Our target was a peptidoglycan binding-like domain-containing protein from Streptomyces. The site was a largely helical surface, with adjoining loops, that mixed aromatic and aliphatic side chains with charged ones.

The target sequence was: MDPDGAGTLREGAAGPEVTELQQRLLRIPDVYRDGSTSGRYDPTLTAAVARFQLWYGIRGDETGVYGNDTRAALESRTPAGAG

We began with this nanobody: QVQLQESGGGLVQAGGSLRLSCAASGNIFSIEGSGWYRQAPGKERELVASIRSTGYIEYADSVKGRFTISRDNAKNTVYLQMNSLKPEDTAVYYCAALWVDDDDDEDSVGSLKFYWGQGTQVTVSS

A model of the two together, with the target as the first chain:
Amino acid sequence: MDPDGAGTLREGAAGPEVTELQQRLLRIPDVYRDGSTSGRYDPTLTAAVARFQLWYGIRGDETGVYGNDTRAALESRTPAGAG
Amino acid sequence: QVQLQESGGGLVQAGGSLRLSCAASGNIFSIEGSGWYRQAPGKERELVASIRSTGYIEYADSVKGRFTISRDNAKNTVYLQMNSLKPEDTAVYYCAALWVDDDDDEDSVGSLKFYWGQGTQVTVSS
């Protein structure tokens, strides 16, 4: 059992899942400063995830870690048909 | 440390208006943004409105068009103008601020602090 789940992302991760996270965070106001779609989970992205969690009250994941609760909240706020 | 003091709550009839104030003191120059949250009995605390240091403003869908957040930088005070109040707006309203330690790595998660005021009751009677 992986308590972080198969889709948990954290600093050091790389790949298209990180790019999707970055793309979604760029749609959230003022959480991803100097943001990019590099596909690399760097310290800037870690701080952006933390800002998202703090502003929107997400408490089920470690601060700065993109786990199940953070993913659910981010996807809810960034649906495919809305801009 | 940042200290936040809310005021302006009270009892109002449906359709009425209230203006909440939140005065910030302490290490106020490191405040990255401020916001209003509310918690109704038996419900989770939810974001109502926020204003970032960049000037960006966000509202919960349930209050768009009725509530307005604004900031007076000279007074370090954030306001929430609440118009067309409904009984479902009844809650304790909390001011909050995101604070960033300027003396550390700005992008460090450990330098981010989220501070809360004590809350002010808003009661909207039908």
């Amino acid at each position: 059992m992986d308590p972080d789940g198969a889709g948990t992302l954290r600093e050091g991760a790389a790949g298209p899942e990180v790019t999707e996270l970055q793309q979604r965070l760029l749609r959230i106001p003022d959480v991803y400063r100097d943001g990019s779609t590099s596909g690399r989970y760097d310290p800037t992205l870690t701080a952006a995830v933390a800002r998202f969690q703090l502003w929107y009250g997400i408490r089920g994941d470690e601060t700065g870690v993109y786990g199940n609760d953070t993913r659910a909240a981010l996807e809810s706020r960034t649906p495919a048909g809305a801009g | 440390q940042v200290q936040l003091q809310e005021s302006g709550g009270g009892l109002v009839q449906a359709g009425g208006s209230l203006r909440l104030s939140c005065a910030a003191s302490g290490n106020i120059f490191s405040i990255e943004g401020s916001g209003w949250y509310r918690q109704a009995p038996g419900k989770e605390r939810e974001l109502v409105a926020s204003i970032r240091s960049t000037g960006y403003i966000e509202y919960a869908d349930s209050v768009k068009g009725r509530f307005t957040i604004s900031r007076d930088n000279a007074k370090n005070t954030v306001y929430l103008q609440m118009n067309s109040l409904k009984p479902e707006d009844t809650a304790v309203y909390y001011c909050a601020a995101l604070w960033v330690d300027d003396d550390d790595d700005e992008d460090s998660v450990g330098s981010l602090k989220f501070y809360w005021g004590q809350g002010t009751q808003v009661t909207v009677s039908s």

Numbering ran sequentially along each chain, not by an antibody scheme. Every structure and effect you will hear about was predicted by a model, and none was verified by experiment. Each design was compared with the reference, meaning the best so far.

We first changed Asp107 to Thr in CDR3, where the aspartate only grazed target Pro43, Thr44 and Ala47. The variant was predicted to keep its affinity, and the reference stayed. Threonine grazed the same residues, so the charge apparently mattered little here.

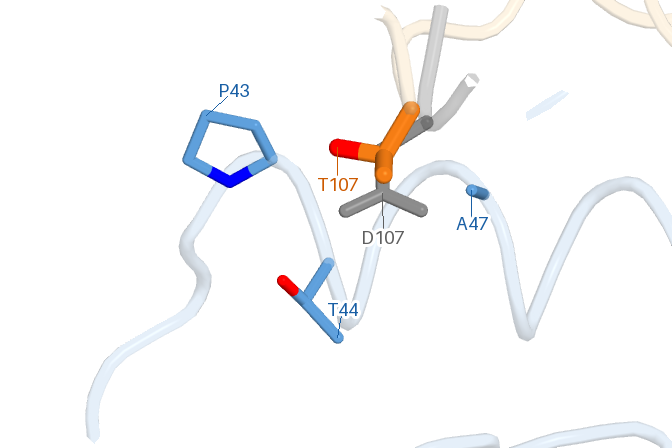
Asp107 to Thr near target Pro43, Thr44 and Ala47, with the old side chain gray, the new one orange and the target blue. Each close-up shows one of several predicted models, with close polar atoms joined by dashes; the text follows the consensus of the predictions, so the two can differ.

The next design combined Glu32 to Val, Leu98 to Tyr and Leu112 to Ala. Glu32, in CDR1, had formed salt bridges with target Arg33 and Arg51. In CDR3, Leu98 had rested on target Trp55, and Leu112 on target Arg51 and Leu54. Predicted affinity declined steeply from the reference. The model could not place the binder reliably; lost charge pairing and altered packing were both plausible causes.

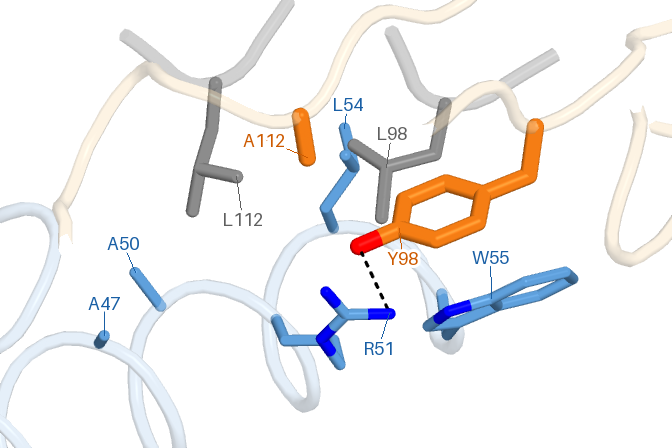
Leu98 to Tyr and Leu112 to Ala beside target Ala50, Arg51, Leu54 and Trp55.

Then came Leu112 to Ser alone, at that contact with target Arg51 and Leu54. Relative to the reference, modelled binding deteriorated. No dependable pose emerged, perhaps because a small polar group could not cover the helix as leucine had.

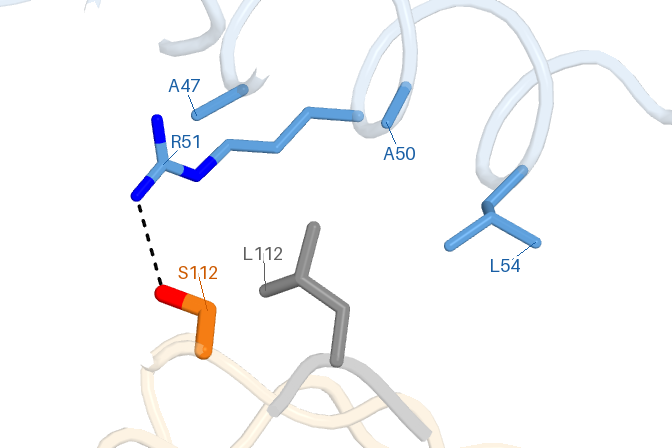
Leu112 to Ser facing target Ala47, Ala50, Arg51 and Leu54.

We turned to Leu98 to Met, replacing a leucine that lay against target Trp55. Introducing it lowered the predicted affinity. Methionine reached both target Leu54 and Trp55, but binder Glu58 lost its hydrogen bond to target Tyr56, and binder Glu32 and Leu112 lost some packing. The different shape may have unsettled the surrounding fit.

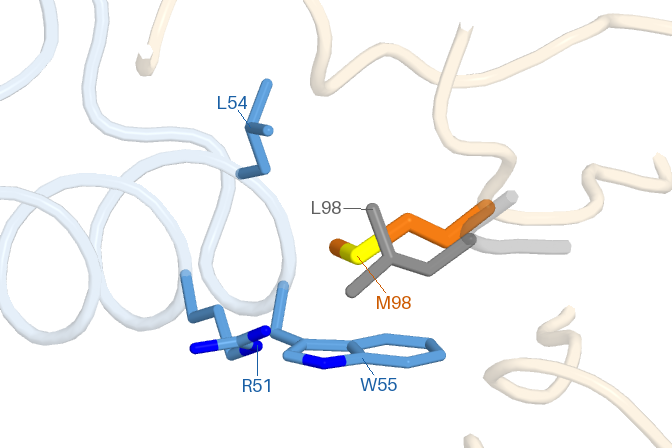
Leu98 to Met with target Arg51, Leu54 and Trp55.

In CDR2 we combined Arg52 to Lys, Thr54 to Tyr and Glu58 to Leu. Arg52 had hydrogen-bonded to the target's Pro29 backbone and Tyr56, while lying against its Asp30 and Trp55. Thr54 had hydrogen-bonded to target Asp30. Glu58 had bonded to and leaned on target Tyr56, and paired with target Arg77. This variant was predicted to lose much of its affinity. Its placement was uncertain, probably because the polar network was disrupted, though no single mutation could be blamed.

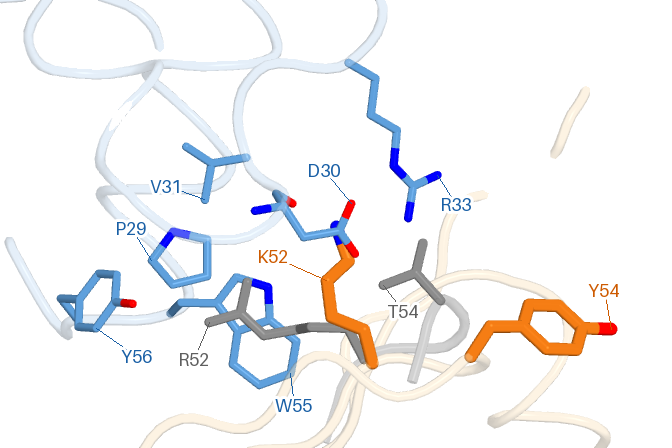
Arg52 to Lys and Thr54 to Tyr, overlaid on the earlier pose, near target Pro29, Asp30, Trp55 and Tyr56.

Next was Ser30 to Asn, at a CDR1 position with no lasting target contact. Computed affinity improved, and this became the reference. Asparagine made no lasting contact either, although binder Leu112 now reached target Ala50. The contacts offered no clear explanation.

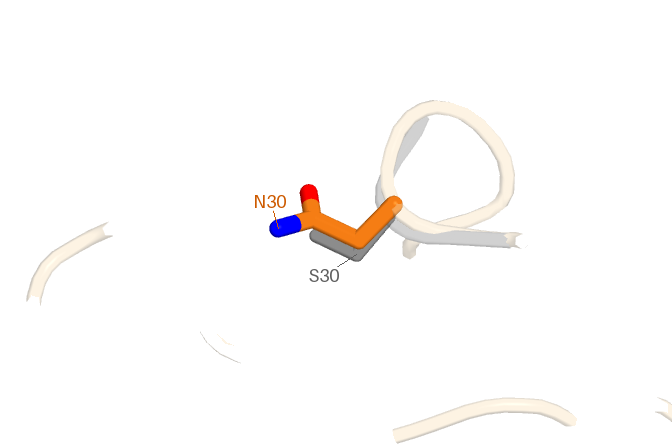
Ser30 to Asn, with no target residue close enough to draw.

Nearby, we tried Gly33 to Tyr, where glycine had only brushed target Trp55. Modelled binding improved again, and we carried the tyrosine forward. It lay against that tryptophan and hydrogen-bonded to its backbone. Binder Ser50 and Leu98 gave up their packing on the tryptophan, and binder Val109 on target Thr63, but a ring bearing a hydroxyl seemed to more than compensate.

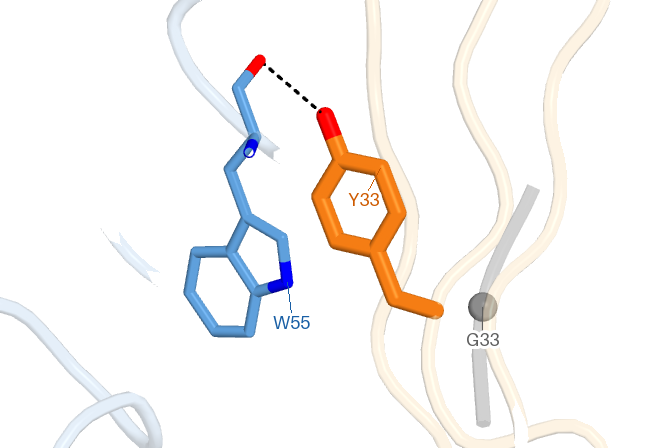
Gly33 to Tyr beside target Trp55.

We then exchanged that ring and its hydrogen bond to target Trp55, with Tyr33 to Met. The mutation sharply lowered predicted affinity. Methionine still touched the tryptophan, and binder Leu98 regained its packing there, but the hydrogen bond vanished. So did a salt bridge that binder Asp107 had by then formed with target Arg51. Hydrophobic contact alone apparently could not replace tyrosine.

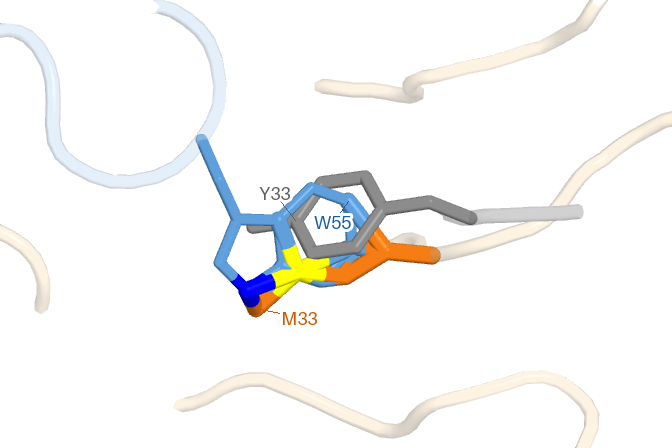
Tyr33 to Met beside target Trp55.

Back in CDR3 came Leu112 to Gln, where leucine now sat against target Ala50 and Arg51. The variant was expected to bind far more weakly. The model settled on no trustworthy arrangement. Glutamine was much closer to leucine's size than serine, suggesting that this spot also needed nonpolar character.

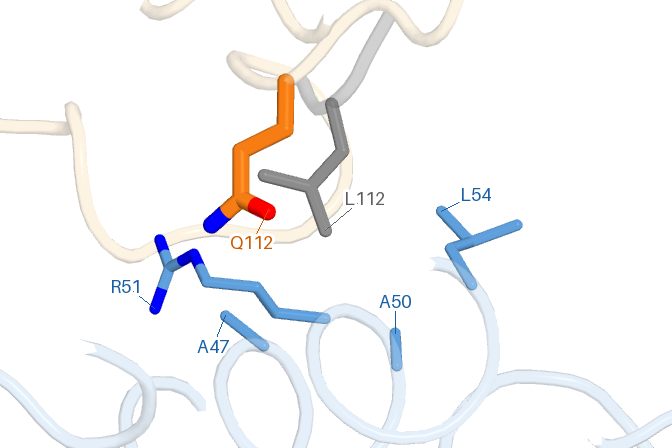
Leu112 to Gln facing target Ala47, Ala50, Arg51 and Leu54.

Another design joined Ser53 to Phe, Asp107 to Glu and Leu112 to Arg. Ser53, in CDR2, had hydrogen-bonded to target Arg33, Asp107 had paired with target Arg51, and Leu112 had covered target Ala50 and Arg51. Predicted affinity fell far below the reference. With no reliable pose, the lost hydroxyl, longer acid and added positive charge all remained suspects.

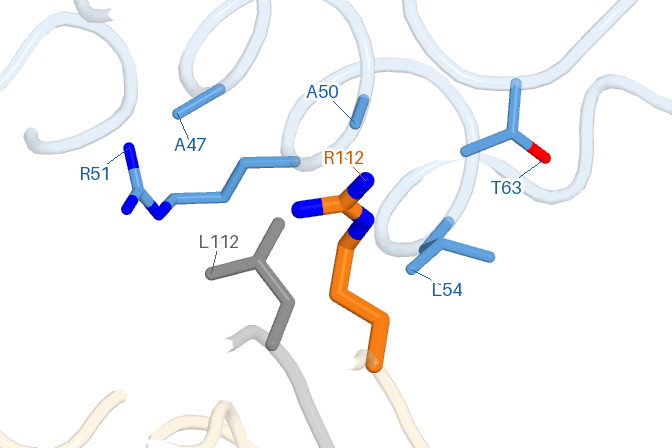
Leu112 to Arg, from the combined design, near target Ala50, Arg51, Leu54 and Thr63.

We then isolated Leu112 to Arg, at the same contact with target Ala50 and Arg51. Modelled binding deteriorated severely. The pose was again unresolved, so this mutation could suffice to explain the previous result. It probably sacrificed hydrophobic packing while putting a positive charge beside the target's arginine.

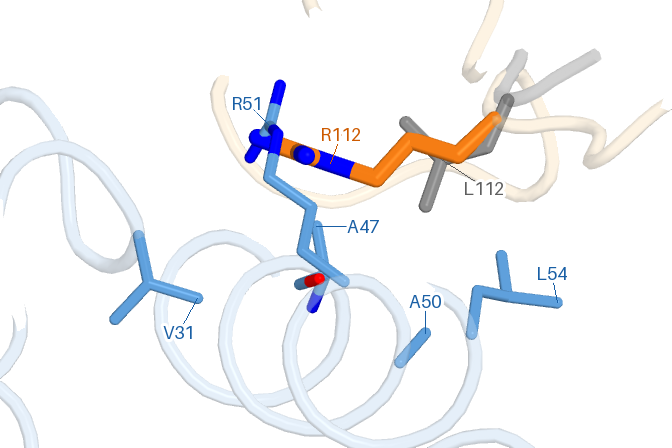
Leu112 to Arg alone, overlaid on the earlier pose, near target Ala50, Arg51 and Leu54.

Next, Glu58 to Ser replaced the residue linking target Tyr56 and Arg77. Introducing it greatly reduced predicted affinity. The binder could not be positioned with confidence. Serine was polar, but uncharged and presumably too short to serve both partners.

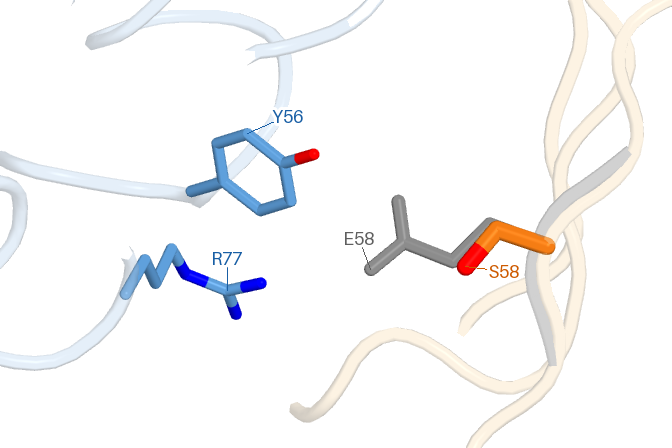
Glu58 to Ser, overlaid on the earlier pose, with target Tyr56 and Arg77.

In CDR3 we combined Asp101 to Ser, Glu106 to Val and Asp107 to Ile. The first two acids had no persistent target contact, while Asp107 paired with target Arg51. The variant gained predicted affinity and became the reference. Ser101 stayed clear of the target, Val106 settled against target Pro43, and Ile107 skimmed target Pro43, Ala47 and Arg51. Binder Val109 regained target Thr63 but left Ala50, binder Leu112 stopped packing on target Arg51, and binder Arg52 lost its hydrogen bond to target Tyr56. Trading acids for nonpolar contact may have helped, but the credit could not be divided.

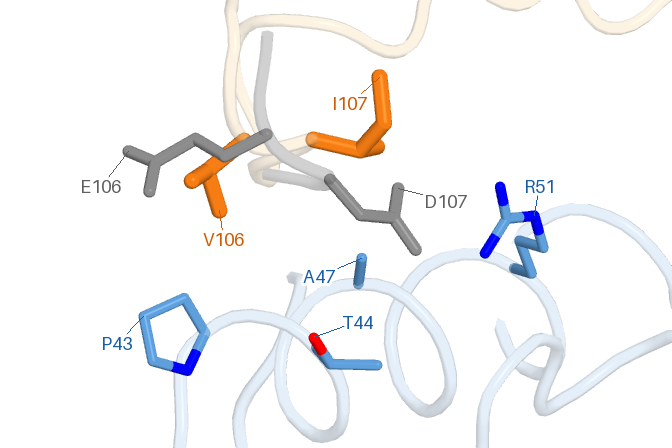
Glu106 to Val and Asp107 to Ile near target Pro43, Thr44, Ala47 and Arg51.

We revisited the partner of target Tyr56 and Arg77 with Glu58 to Ile. Computed affinity declined sharply. No credible pose was found. Like serine and leucine before it, isoleucine lacked the carboxylate, which pointed to the salt bridge and hydrogen bond as this position's main job.

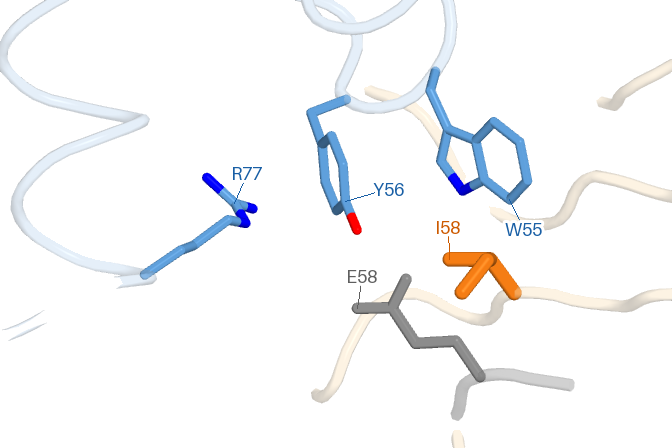
Glu58 to Ile near target Trp55, Tyr56 and Arg77.

Then came Tyr33 to Ala, at the ring that met target Trp55 and bonded to its backbone. Relative to the reference, predicted binding worsened greatly. The model gave no firm placement, and a methyl group could presumably perform neither of tyrosine's roles.

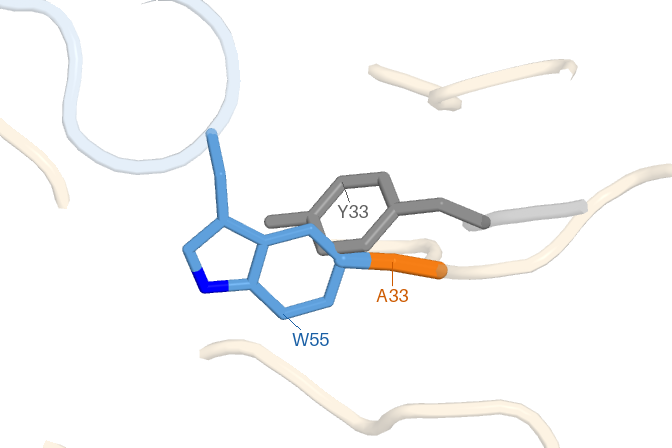
Tyr33 to Ala beside target Trp55.

We also tried Leu98 to Ile, where leucine now only lightly touched target Arg51, Leu54 and Trp55. This substantially lowered modelled affinity. Isoleucine packed against target Leu54, while binder Leu112 lost that contact and regained target Arg51, and binder Val109 regained target Ala50. The contacts did not explain so large a drop, but as with methionine, a change of shape may have disturbed neighbouring residues.

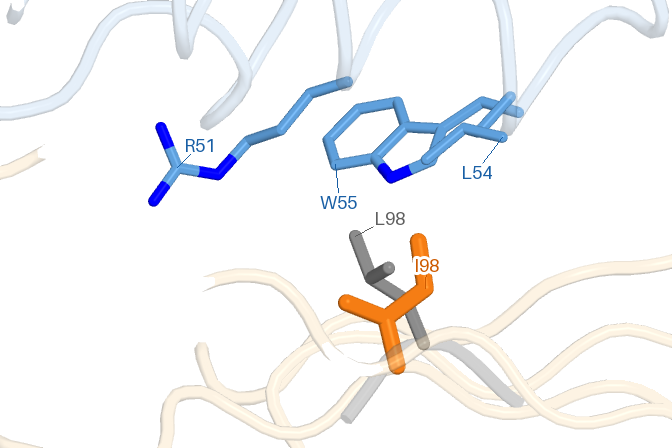
Leu98 to Ile with target Arg51, Leu54 and Trp55.

The best design therefore carried Ser30 to Asn, Gly33 to Tyr, Asp101 to Ser, Glu106 to Val and Asp107 to Ile. It was predicted to bind far better than the starting nanobody, with a confidently modelled interface.

Its sequence was: QVQLQESGGGLVQAGGSLRLSCAASGNIFNIEYSGWYRQAPGKERELVASIRSTGYIEYADSVKGRFTISRDNAKNTVYLQMNSLKPEDTAVYYCAALWVSDDDDVISVGSLKFYWGQGTQVTVSS

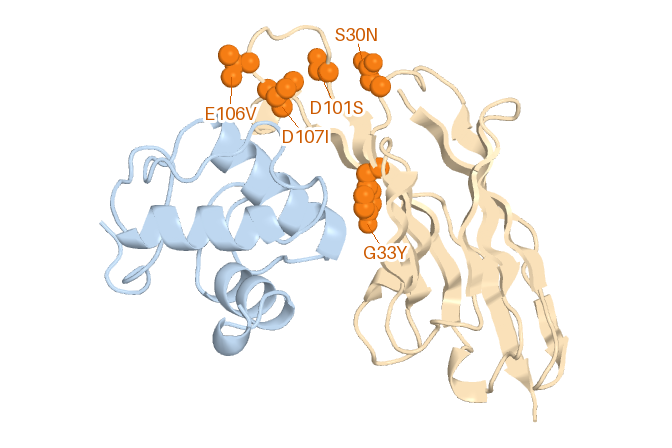
The final complex, with the target pale blue, the binder pale orange and the mutated side chains as orange spheres.

So what did this target want? The predictions favored tyrosine at binder position 33, packing on target Trp55 and bonding to its backbone, as framework Tyr37 also did. They favored glutamate at 58 for target Tyr56 and Arg77, leucine at 112 for the helix around target Ala50 and Leu54, and leucine's particular shape at 98.

The favored design also kept binder Glu32 and Ser53 facing target arginines, and binder Arg52 and Thr54 at the target's Pro29 and Asp30 loop, although these were changed only in combinations. Binder Val106, Val109 and Phe114 supplied further nonpolar contact along the helix, and CDR3 did not need its acids at 101, 106 and 107. The predictions argued against small, polar or positive side chains at 112, losing the acid at 58, giving up the tyrosine at 33, and even conservative swaps at 98.